A single aspartate gives this site its character: a negative charge on a helix, with an acidic neighbour right beside it and greasy ground close by. The target is the PTS system sorbose subfamily IIB component from Faecalibacterium, part of a bacterial machinery that takes up sugars and phosphorylates them on the way in. The binder is a nanobody, a small single-domain antibody that reaches its target through three loops, CDR1, CDR2 and CDR3. Every structure and every change in binding described here is computed by a model; none has been measured. Both chains are numbered sequentially from their first residue.

Target sequence: MIALLRIDERLIHGQVATSWSKALDIDTIVCASDEAAQNPLKKKMLLIAAPPGKKTHVRSVDEVIGLLQDPRAERMKIFLLTDNPKDALKLVSALGLKNVNLGNYHNRKAEHTASVSMYVQLDRDDLGALKEISERVADAYVQSLPSTEKTSLKAFVAAAEKAEWK

Starting nanobody: QVQLVETGGGLVQAGGSLRLSCAASGNTSNIFAMGWYRQAPGKQRELVAAIPGIDYTKYADSVQGRFTISRDNAKNAVYLQMNSLTPEDTAVYFCNAKSGSLETDEEEKDYWGQGTQVTVSS

Computed backbone of the complex, before any changes:
Amino acid sequence: MIALLRIDERLIHGQVATSWSKALDIDTIVCASDEAAQNPLKKKMLLIAAPPGKKTHVRSVDEVIGLLQDPRAERMKIFLLTDNPKDALKLVSALGLKNVNLGNYHNRKAEHTASVSMYVQLDRDDLGALKEISERVADAYVQSLPSTEKTSLKAFVAAAEKAEWK
Amino acid sequence: QVQLVETGGGLVQAGGSLRLSCAASGNTSNIFAMGWYRQAPGKQRELVAAIPGIDYTKYADSVQGRFTISRDNAKNAVYLQMNSLTPEDTAVYFCNAKSGSLETDEEEKDYWGQGTQVTVSS
């Protein structure tokens, strides 16, 4: 069972990973990231950063889809992580996810972006992916930590469409 | 151990069609993905089409719209329907399967068939 898909550019870091793992009561963490999966140093750093006592995996997006479509994965309590909105949409579409959290993501490479909050900076493609997630997923929201305020992803997308794009 | 056997290759004229088949045997219980790759002389092996899961398909840009991949999970078989073939599709086509399990922490493995030659004459 996949308890949550979280979009977090750092995947597993600090007390963010620990707080969410505790709040979700999960036994397994799966990072879906092509970049992290093919970078041995980043993969090792993520595995070291993982909360103690949790099985942690770092795999490509396609491998995660294949492994999680296996019915045997339903017995696991999974915290799913990805590092960008486009891969999140791919996971939502392939796995039929019902719960999606936008935590932390800054597009630092695109020519034209909007800083919608201090934790989220998007280009137009990122926004398009988040809009589609908000239309497909029943429980999609923006929240940094389990203790912080929760905003619906639909409301966040609407705000982003009205933001200043530079 | 997993064994993959490809069938359906051969010689065909440009514009023609072929259907490749691949069946997996042996210890197939942890196969989660199947697909097709090809290698032309002097080139690197490249993805043609894959089914990484149950209902998700992926195609190389060069074959999009012309090739269709399908999978029969009960038979552990994967098929590639190749239409509108051109000489640039000439290659050895390899079946691929990936095994692994998050539950048992089984290490992921790639398995390859011996390949089947597809030759498209102009």
């Amino acid at each position: 069972m996949i308890a949550l898909l979280r979009i977090d550019e750092r995947l597993i870091h600090g007390q963010v990973a620990t707080s969410w793992s505790k709040a979700l009561d999960i036994d397994t963490i799966v990072c879906a990231s092509d970049e992290a999966a093919q970078n041995p140093l980043k993969k090792k750093m993520l595995l070291i950063a993982a909360p103690p006592g949790k099985k942690t995996h770092v795999r490509s997006v396609d491998e995660v889809i294949g492994l999680l479509q296996d019915p045997r994965a339903e017995r696991m309590k999974i915290f799913l992580l990805t590092d960008n909105p486009k891969d999140a949409l791919k996971l939502v579409s392939a796995l039929g996810l019902k719960n999606v959290n936008l935590g932390n993501y800054h597009n630092r490479k695109a020519e034209h972006t909007a800083s919608v909050s201090m934790y989220v900076q998007l280009d137009r493609d990122d926004l398009g992916a988040l809009k589609e997630i908000s239309e497909r997923v029943a429980d999609a929201y923006v929240q940094s930590l389990p203790s912080t305020e929760k905003t619906s992803l639909k409301a966040f997308v609407a705000a982003a469409e009205k933001a200043e794009w530079k | 151990q997993v064994q993959l056997v490809e069938t359906g290759g051969g010689l065909v004229q440009a514009g023609g069609s072929l259907r490749l088949s691949c069946a997996a045997s042996g210890n197939t219980s942890n196969i989660f993905a199947m697909g097709w790759y090809r290698q032309a002389p002097g080139k690197q092996r490249e993805l043609v089409a894959a089914i990484p899961g149950i209902d998700y398909t992926k195609y190389a840009d060069s074959v999009q719209g012309r090739f269709t991949i399908s999978r029969d999970n009960a038979k552990n078989a994967v098929y590639l329907q190749m239409n509108s073939l051109t000489p640039e599709d000439t290659a050895v086509y390899f079946c691929n399967a990936k095994s692994g399990s998050l539950e048992t922490d089984e290490e992921e493995k790639d398995y390859w068939g011996q390949g089947t030659q597809v030759t498209v004459s102009s």

That aspartate is Asp62, and its neighbour is Glu63. In the starting pose, binder residues Pro52, Tyr56 and Lys58 all meet Asp62. Binder Phe32 and Leu102 cover the greasy patch around target Leu67, while binder Glu103 and Glu108 pair with target Arg75 and Arg59. Each variant below is built on the best design so far and compared with it.

## Variant 1: Gly53Ile

Gly53 sits in CDR2, where it only grazes Gly66 and Gln69 on a target helix. The replacement puts a branched, greasy side chain where there was none.

Our model suggests that Gly53Ile strongly hinders recognition of the target. The best design so far stays as it was. The model cannot place this variant with confidence, so there are no new contacts to read. Crowding is a plausible reason, since isoleucine needs room that glycine does not.

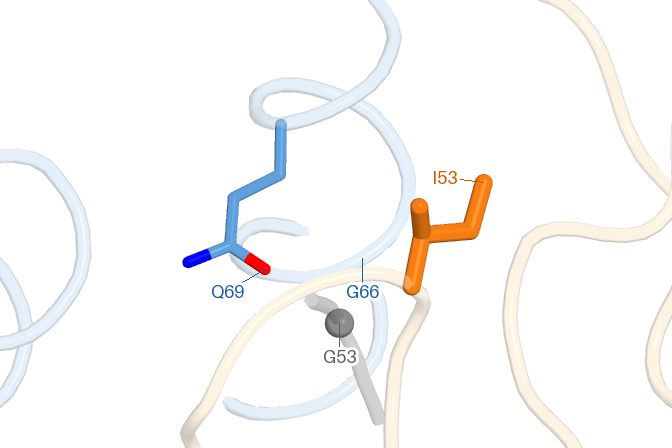
Gly53Ile beside target residues Gly66 and Gln69, laid onto the earlier design's pose, with the old side chain gray, the new one orange and the target blue. Dashes in these pictures mark polar contacts in a single prediction; the description keeps to bonds found in a majority of the models.

## Variant 2: Phe32Met/Gly100Ser/Ser101Phe

This variant makes three replacements. Phe32, in CDR1, lies against target Gly66 and Leu67. Gly100 and Ser101, in CDR3, each make slight contact with Leu67.

Phe32Met/Gly100Ser/Ser101Phe: a much worse binder, by the model's prediction. The best design so far is kept. Again no trustworthy pose emerges, so the contacts cannot explain the result, and nothing here separates the three replacements.

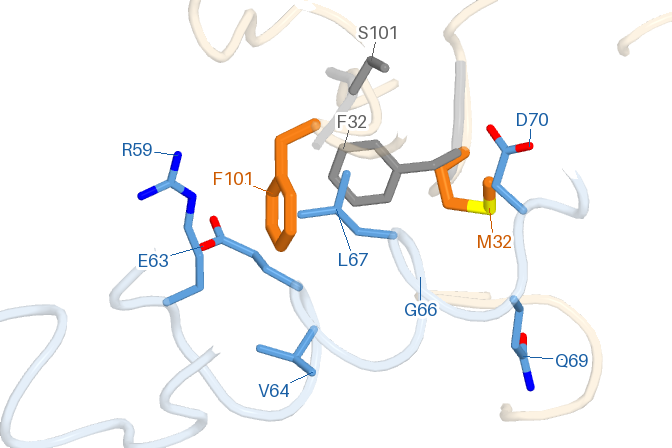
Phe32Met and Ser101Phe near target residues Glu63, Gly66 and Leu67, laid onto the earlier design's pose.

## Variant 3: Ser29Ile

Ser29, in CDR1, holds target Arg72 through a hydrogen bond made by its backbone. The replacement swaps a small polar side chain for a larger greasy one.

The predicted verdict on Ser29Ile is neutral for binding, so the best design so far does not change. Ile29 keeps the backbone hydrogen bond to Arg72, which probably explains why the side chain matters little. Elsewhere, binder Glu103 loses its salt bridge with target Arg75, at no visible cost.

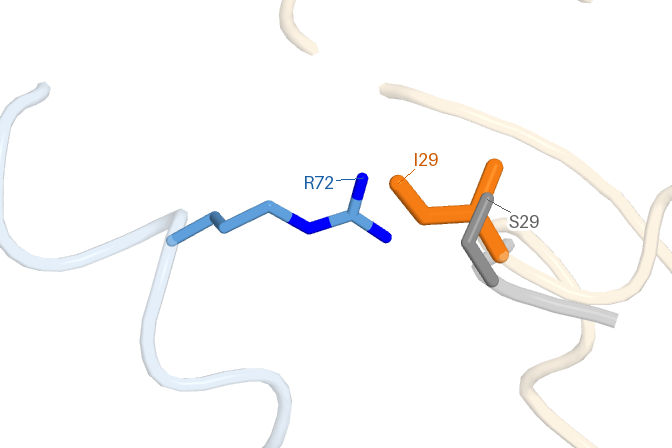
Ser29Ile next to target residue Arg72.

## Variant 4: Leu102Pro

Leu102, in CDR3, is the greasy centre of the loop. It nestles against target His57, Leu67, Leu68 and Met76.

For Leu102Pro, the predicted change in binding is a decrease, and the best design so far remains in place. The model offers no pose it trusts. A likely reason is that proline is smaller and stiffer than leucine, so it may neither fill the patch nor let the loop settle in the same way.

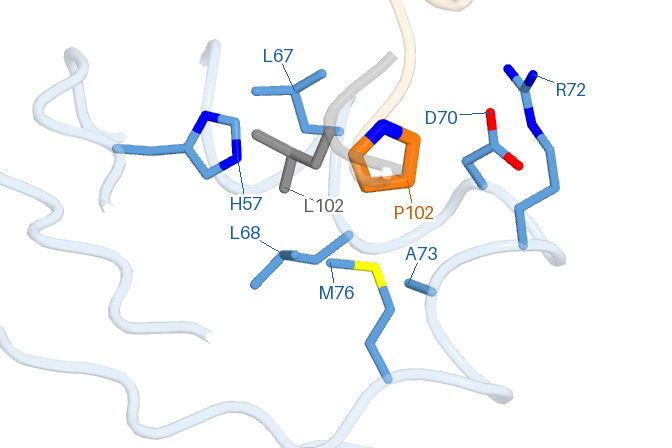
Leu102Pro among target residues His57, Leu67, Leu68 and Met76.

## Variant 5: Ser29Arg/Gly53Thr/Ser101Ala

Three replacements come together again. Ser29 offers its backbone to target Arg72, Gly53 skims Gly66 and Gln69, and Ser101 lightly meets Leu67.

Our model suggests that Ser29Arg/Gly53Thr/Ser101Ala strongly hinders recognition of the target. The best design so far carries on unchanged. No reliable pose is available. Arg29 would bring a positive charge towards the positive Arg72, which may contribute, but the three replacements cannot be told apart.

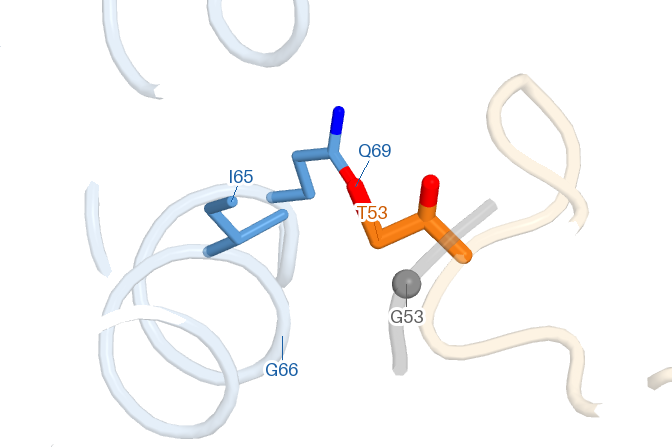
Gly53Thr beside target residues Ile65, Gly66 and Gln69.

## Variant 6: Ser29Asn

Ser29 is replaced once more, this time alone and by another polar residue. Its known contact is still the backbone hydrogen bond to target Arg72.

Ser29Asn: no predicted change in binding. The best design so far stands. Asn29 makes the same backbone hydrogen bond. As with isoleucine, the likely reason is that this position works through its backbone, which the replacement leaves in place.

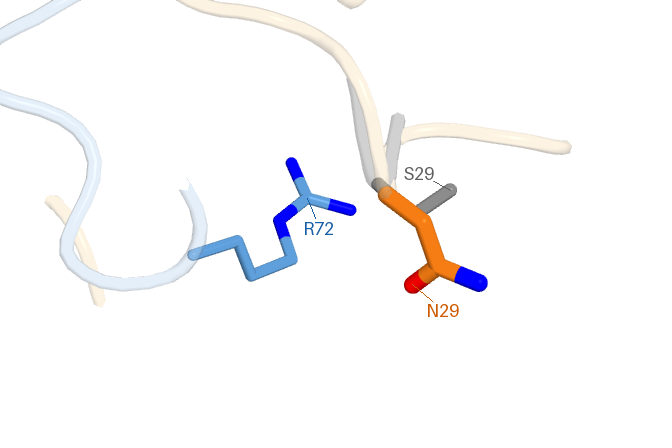
Ser29Asn next to target residue Arg72.

## Variant 7: Gly100Ala

Gly100, in CDR3, has only a slight contact with target Leu67. The replacement adds a single methyl group.

The model's verdict on Gly100Ala is stabilizing for binding, and this variant becomes the best design so far. Ala100 now rests on both Glu63 and Leu67, and the extra methyl surface may be what helps. The surroundings shift too. Binder Asp105 gains a hydrogen bond and contact with His57, Phe32 trades Leu67 for Glu63, and Leu102 lets go of Leu68.

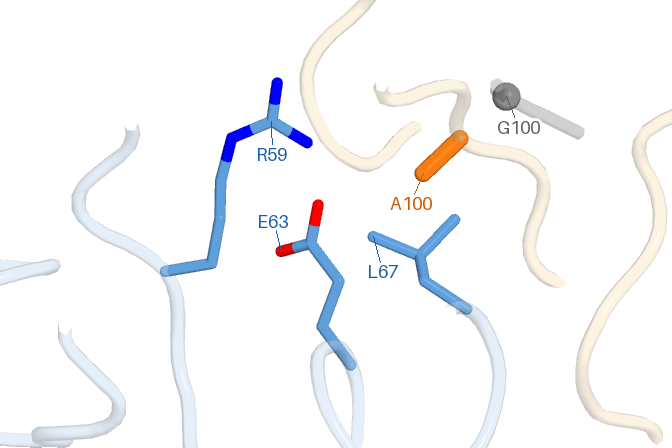
Gly100Ala near target residues Arg59, Glu63 and Leu67.

## Variant 8: Pro52Tyr/Ala100Arg/Leu102Ile

Three replacements build on the new best. Pro52, in CDR2, lies against target Asp62. Ala100 covers Glu63 and Leu67, and Leu102 covers His57, Leu67 and Met76.

For Pro52Tyr/Ala100Arg/Leu102Ile, the predicted change in binding is a large increase. It becomes the best design so far. Tyr52 spans both Asp62 and Glu63, and its larger surface is one possible reason. Arg100 hydrogen-bonds to His57 but sits near the like-charged Arg59. Ile102 recovers Leu68 and adds a backbone hydrogen bond to His57. The gain belongs to the trio, not to any one member.

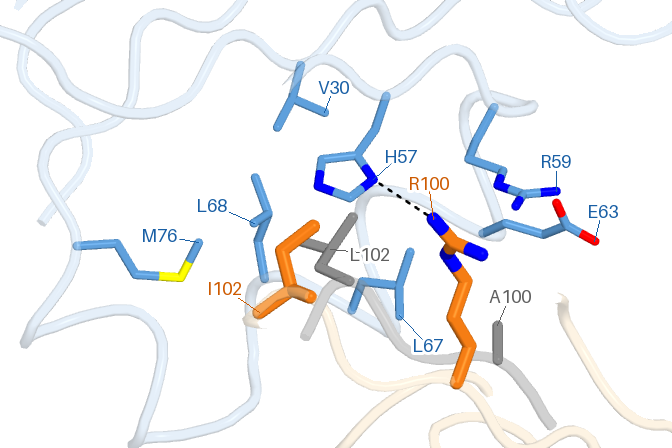
Leu102Ile and Ala100Arg among target residues His57, Arg59, Glu63, Leu67 and Met76.

## Variant 9: Ile102Leu/Glu108Pro

Two CDR3 replacements come next. Ile102 touches His57, Leu67, Leu68 and Met76, with its backbone bonded to His57. Glu108 forms a salt bridge with target Arg59 while lying close to the like-charged Glu63.

Our model suggests that Ile102Leu/Glu108Pro enhances recognition of the target, and it becomes the best design so far. Leu102 shifts towards Arg72 and Ala73, keeping Leu67 and Met76. Pro108 just brushes Glu63, and Arg100 now forms a salt bridge with that residue. Removing a negative charge from beside Glu63 may help, though the two replacements are not separated.

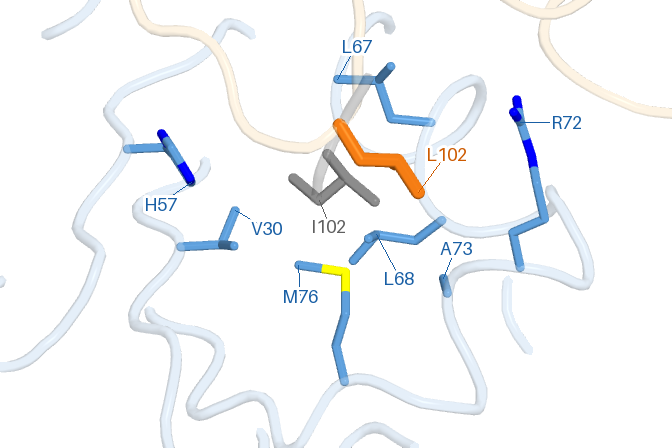
Ile102Leu among target residues His57, Leu67, Leu68, Arg72 and Met76.

## Variant 10: Arg100Gly

Arg100 has mixed company. It pairs with target Glu63 and lies against Arg59, but Arg59 and Lys43 both share its positive charge. The replacement returns this position to the glycine of the starting nanobody.

Arg100Gly: a better binder, as predicted, and the best design so far from here on. Gly100 keeps only a light touch on Leu67. Leu102, meanwhile, reaches Val30 and His57 and regains its backbone hydrogen bond to His57. Relief from the repulsion between like charges probably outweighs the lost salt bridge.

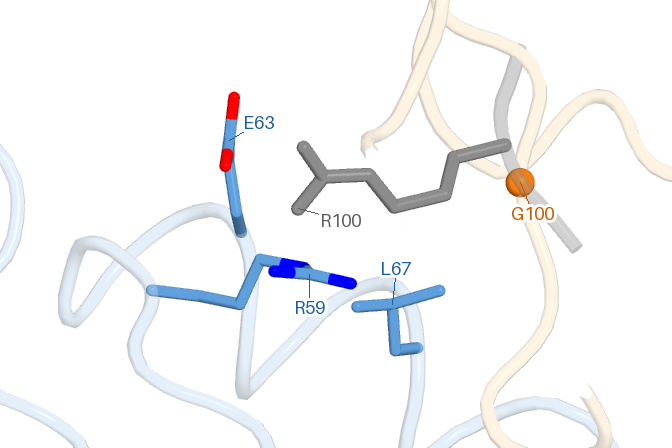
Arg100Gly near target residues Arg59, Glu63 and Leu67.

## Variant 11: Tyr56Trp

Tyr56, in CDR2, hydrogen-bonds to target Asp62 and lies across Asp62, Ile65, Lys90 and Ala94. The replacement is a larger aromatic residue.

The predicted verdict on Tyr56Trp is neutral for binding, so the best design so far is retained. Trp56 reproduces every one of these contacts, including the hydrogen bond. Both side chains pair a broad aromatic face with a polar group, which is probably why they are interchangeable here.

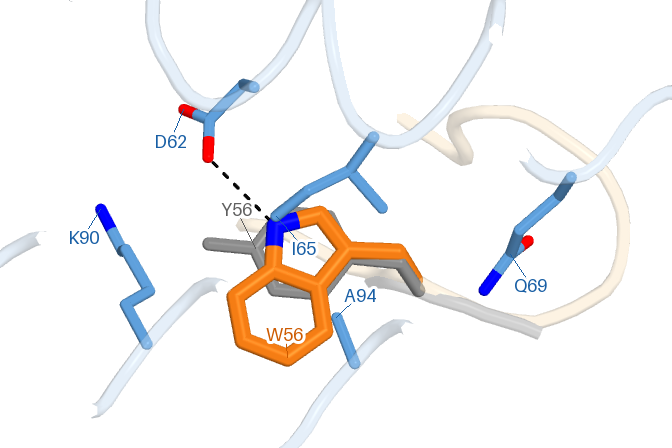
Tyr56Trp among target residues Asp62, Ile65, Lys90 and Ala94.

## Variant 12: Tyr52Ser

Tyr52, also in CDR2, covers target Asp62 and Glu63. Serine is polar too, but far smaller and without a ring.

For Tyr52Ser, the predicted change in binding is a large decrease. The best design so far keeps its tyrosine. Ser52 does find a hydrogen bond to the backbone of Asp62, but the cover over Asp62 and Glu63 is gone, and binder Asp55 loses its backbone hydrogen bond to Gln69. The lost aromatic surface is the likeliest reason, and this time the replacement stands alone.

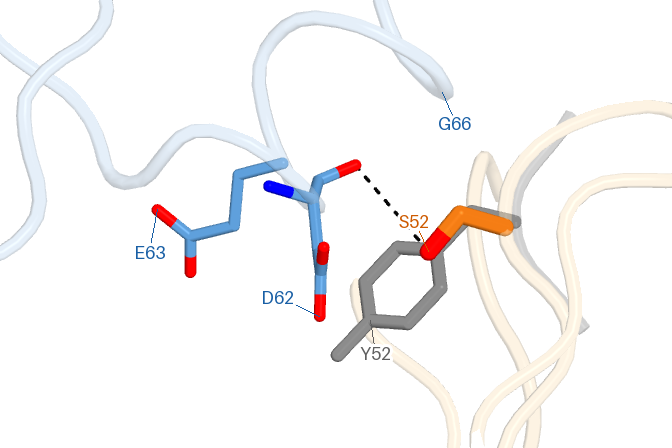
Tyr52Ser beside target residues Asp62, Glu63 and Gly66.

## Variant 13: Glu103Lys

Glu103, in CDR3, forms a salt bridge with target Arg75. The replacement reverses its charge.

Our model suggests that Glu103Lys does not affect recognition of the target, and the best design so far is unchanged. The salt bridge disappears, and Lys103 has only faint contact with Lys55 and Met76. The bridge to Arg75 probably contributes little, which agrees with its harmless loss in the Ser29Ile variant.

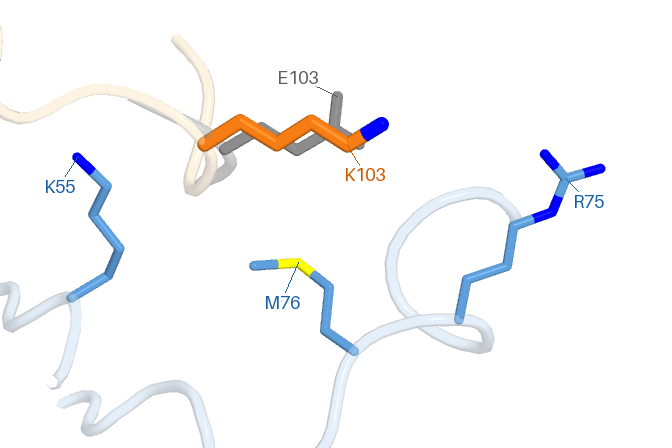
Glu103Lys near target residues Lys55, Arg75 and Met76.

## Variant 14: Tyr56Gln/Gly100Pro

Tyr56 returns with a non-aromatic replacement, joined by a second one at Gly100. Tyr56 covers Asp62, Ile65, Lys90 and Ala94 and hydrogen-bonds to Asp62, while Gly100 lightly meets Leu67.

Tyr56Gln/Gly100Pro: a much worse binder, the model predicts. The best design so far holds. Gln56 keeps the hydrogen bond to Asp62 but otherwise lies only against Ile65. Asp55 loses its bonds to Gln69, and Lys58 its salt bridge with Asp62. The missing ring may well matter, but stiff Pro100 arrives alongside it and cannot be ruled out.

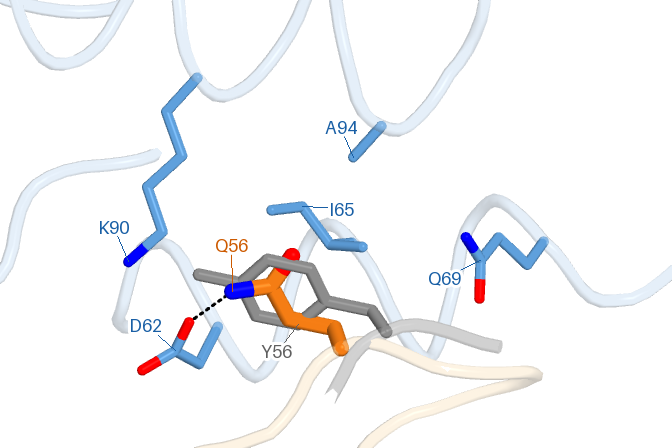
Tyr56Gln among target residues Asp62, Ile65, Lys90 and Ala94.

## Variant 15: Asp55Gly/Glu103Asp

Asp55, in CDR2, hydrogen-bonds to target Gln69 through both its backbone and its side chain. Glu103 pairs with Arg75.

The model's verdict on Asp55Gly/Glu103Asp is destabilizing for binding, and the best design so far remains. Gly55 scarcely meets Gln69, and Asp103 no longer reaches Arg75. Tyr56 gains a hydrogen bond to Lys90. Since Glu103Lys gives up the same salt bridge without penalty, the lost bonds to Gln69 are the likelier cause, though no variant tests Asp55 alone.

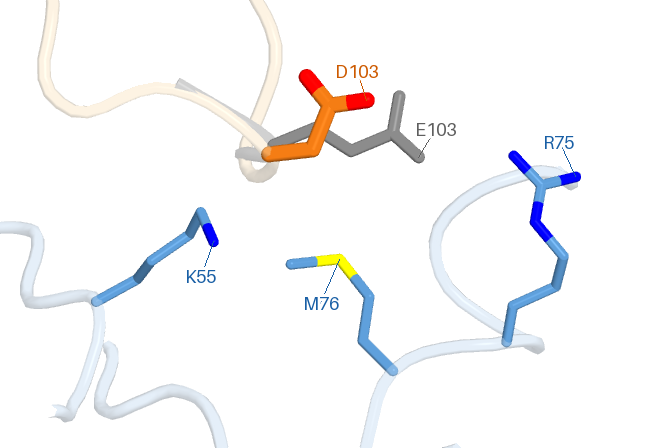
Glu103Asp near target residues Lys55, Arg75 and Met76.

## Variant 16: Tyr52Trp/Tyr56Phe/Thr104Leu

Tyr52 covers Asp62 and Glu63. Tyr56 adds its hydrogen bond to Asp62 and its broad contacts, and Thr104, in CDR3, lightly meets Lys55 and His57.

For Tyr52Trp/Tyr56Phe/Thr104Leu, the predicted change in binding is a decrease. The best design so far is kept. Trp52 still covers both acidic residues. Phe56 loses the hydrogen bond to Asp62 and the contact with Ala94, and Leu104 adds nothing new. Phenylalanine has no polar group to offer Asp62, a possible reason, but the three replacements remain entangled.

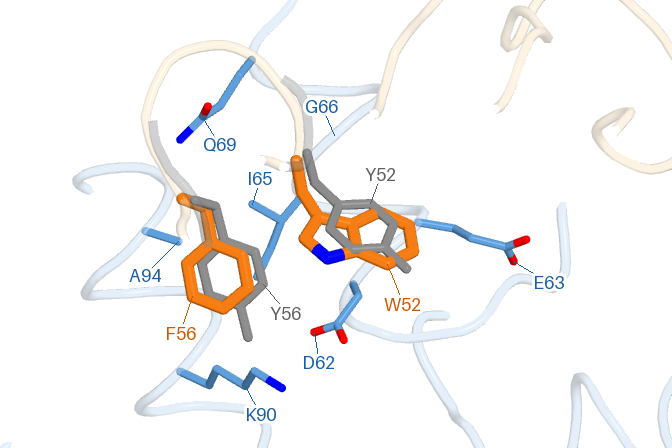
Tyr56Phe and Tyr52Trp among target residues Asp62, Glu63, Ile65, Lys90 and Ala94.

## Variant 17: Asp55Ile/Pro108Glu

Asp55 holds Gln69 through backbone and side chain, and Pro108 rests against target Arg59. The second replacement brings back the glutamate of the starting nanobody.

Our model suggests that Asp55Ile/Pro108Glu hinders recognition of the target, leaving the best design so far in place. Ile55 has only passing contact with Gln69. Glu108 regains its salt bridge with Arg59 but again sits near Glu63, while neighbouring Glu107 loses its own bridge to Arg59. Ile55's lack of a polar side chain may be part of the reason; the pair cannot be split.

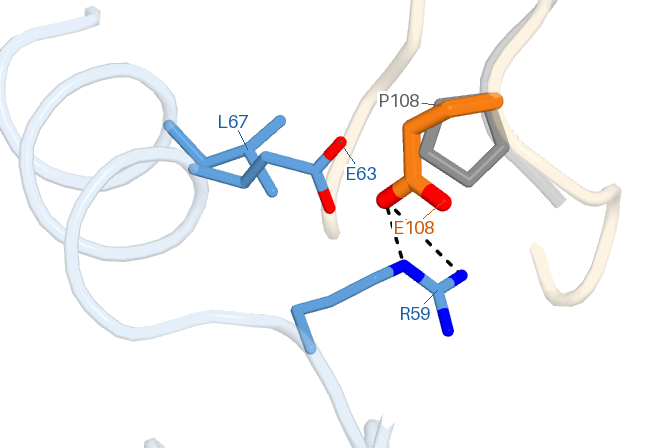
Pro108Glu near target residues Arg59, Glu63 and Leu67.

## The final design

The overall best is the Arg100Gly variant: QVQLVETGGGLVQAGGSLRLSCAASGNTSNIFAMGWYRQAPGKQRELVAAIYGIDYTKYADSVQGRFTISRDNAKNAVYLQMNSLTPEDTAVYFCNAKSGSLETDEEPKDYWGQGTQVTVSS

Positions 100 and 102 have returned to their original glycine and leucine, so only Pro52Tyr and Glu108Pro separate this design from the start. Together they account for a large predicted improvement, though neither was tried alone on the starting nanobody.

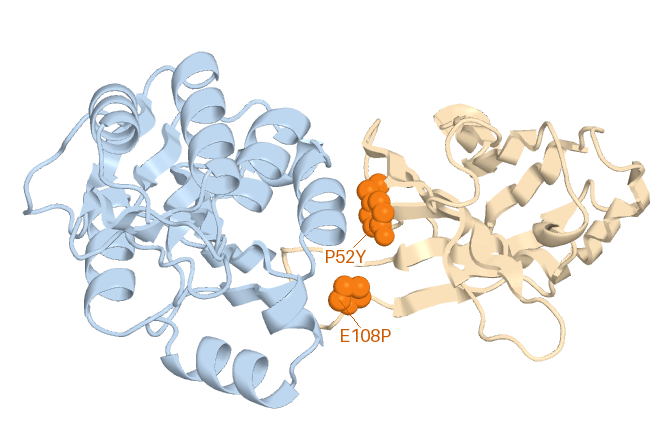
The whole final complex, with the target pale blue, the binder pale orange and the side chains that differ from the start shown as orange spheres.

## What this target wants from a binder

The predictions favor an aromatic side chain at position 52, spread over Asp62 and Glu63. Serine there is costly on its own, while tryptophan remains unresolved. Position 56 wants a ring that also carries a polar group for Asp62: tyrosine and tryptophan do equally well, and glutamine and phenylalanine appear only in weaker combinations.

Position 102 should be greasy and flexible enough to settle among His57, Leu67 and Met76. Leucine and isoleucine both appear in improved designs, and proline does not suit. Asp55 looks worth keeping for its bonds to Gln69, although both of its replacements came with company.

Position 53 is best left as glycine, since isoleucine is badly tolerated. Position 100 depends on its surroundings: alanine helps the starting nanobody, yet glycine later beats arginine, so a positive charge near Lys43 and Arg59 is best avoided. Proline at 108 looks favorable, but only in combination.

Positions 29 and 103 are forgiving. Ser29 works through its backbone, so isoleucine and asparagine both serve, and the salt bridge from Glu103 to Arg75 seems dispensable. On this target, the predictions reward well-placed aromatic and greasy cover more than an extra salt bridge at the edge.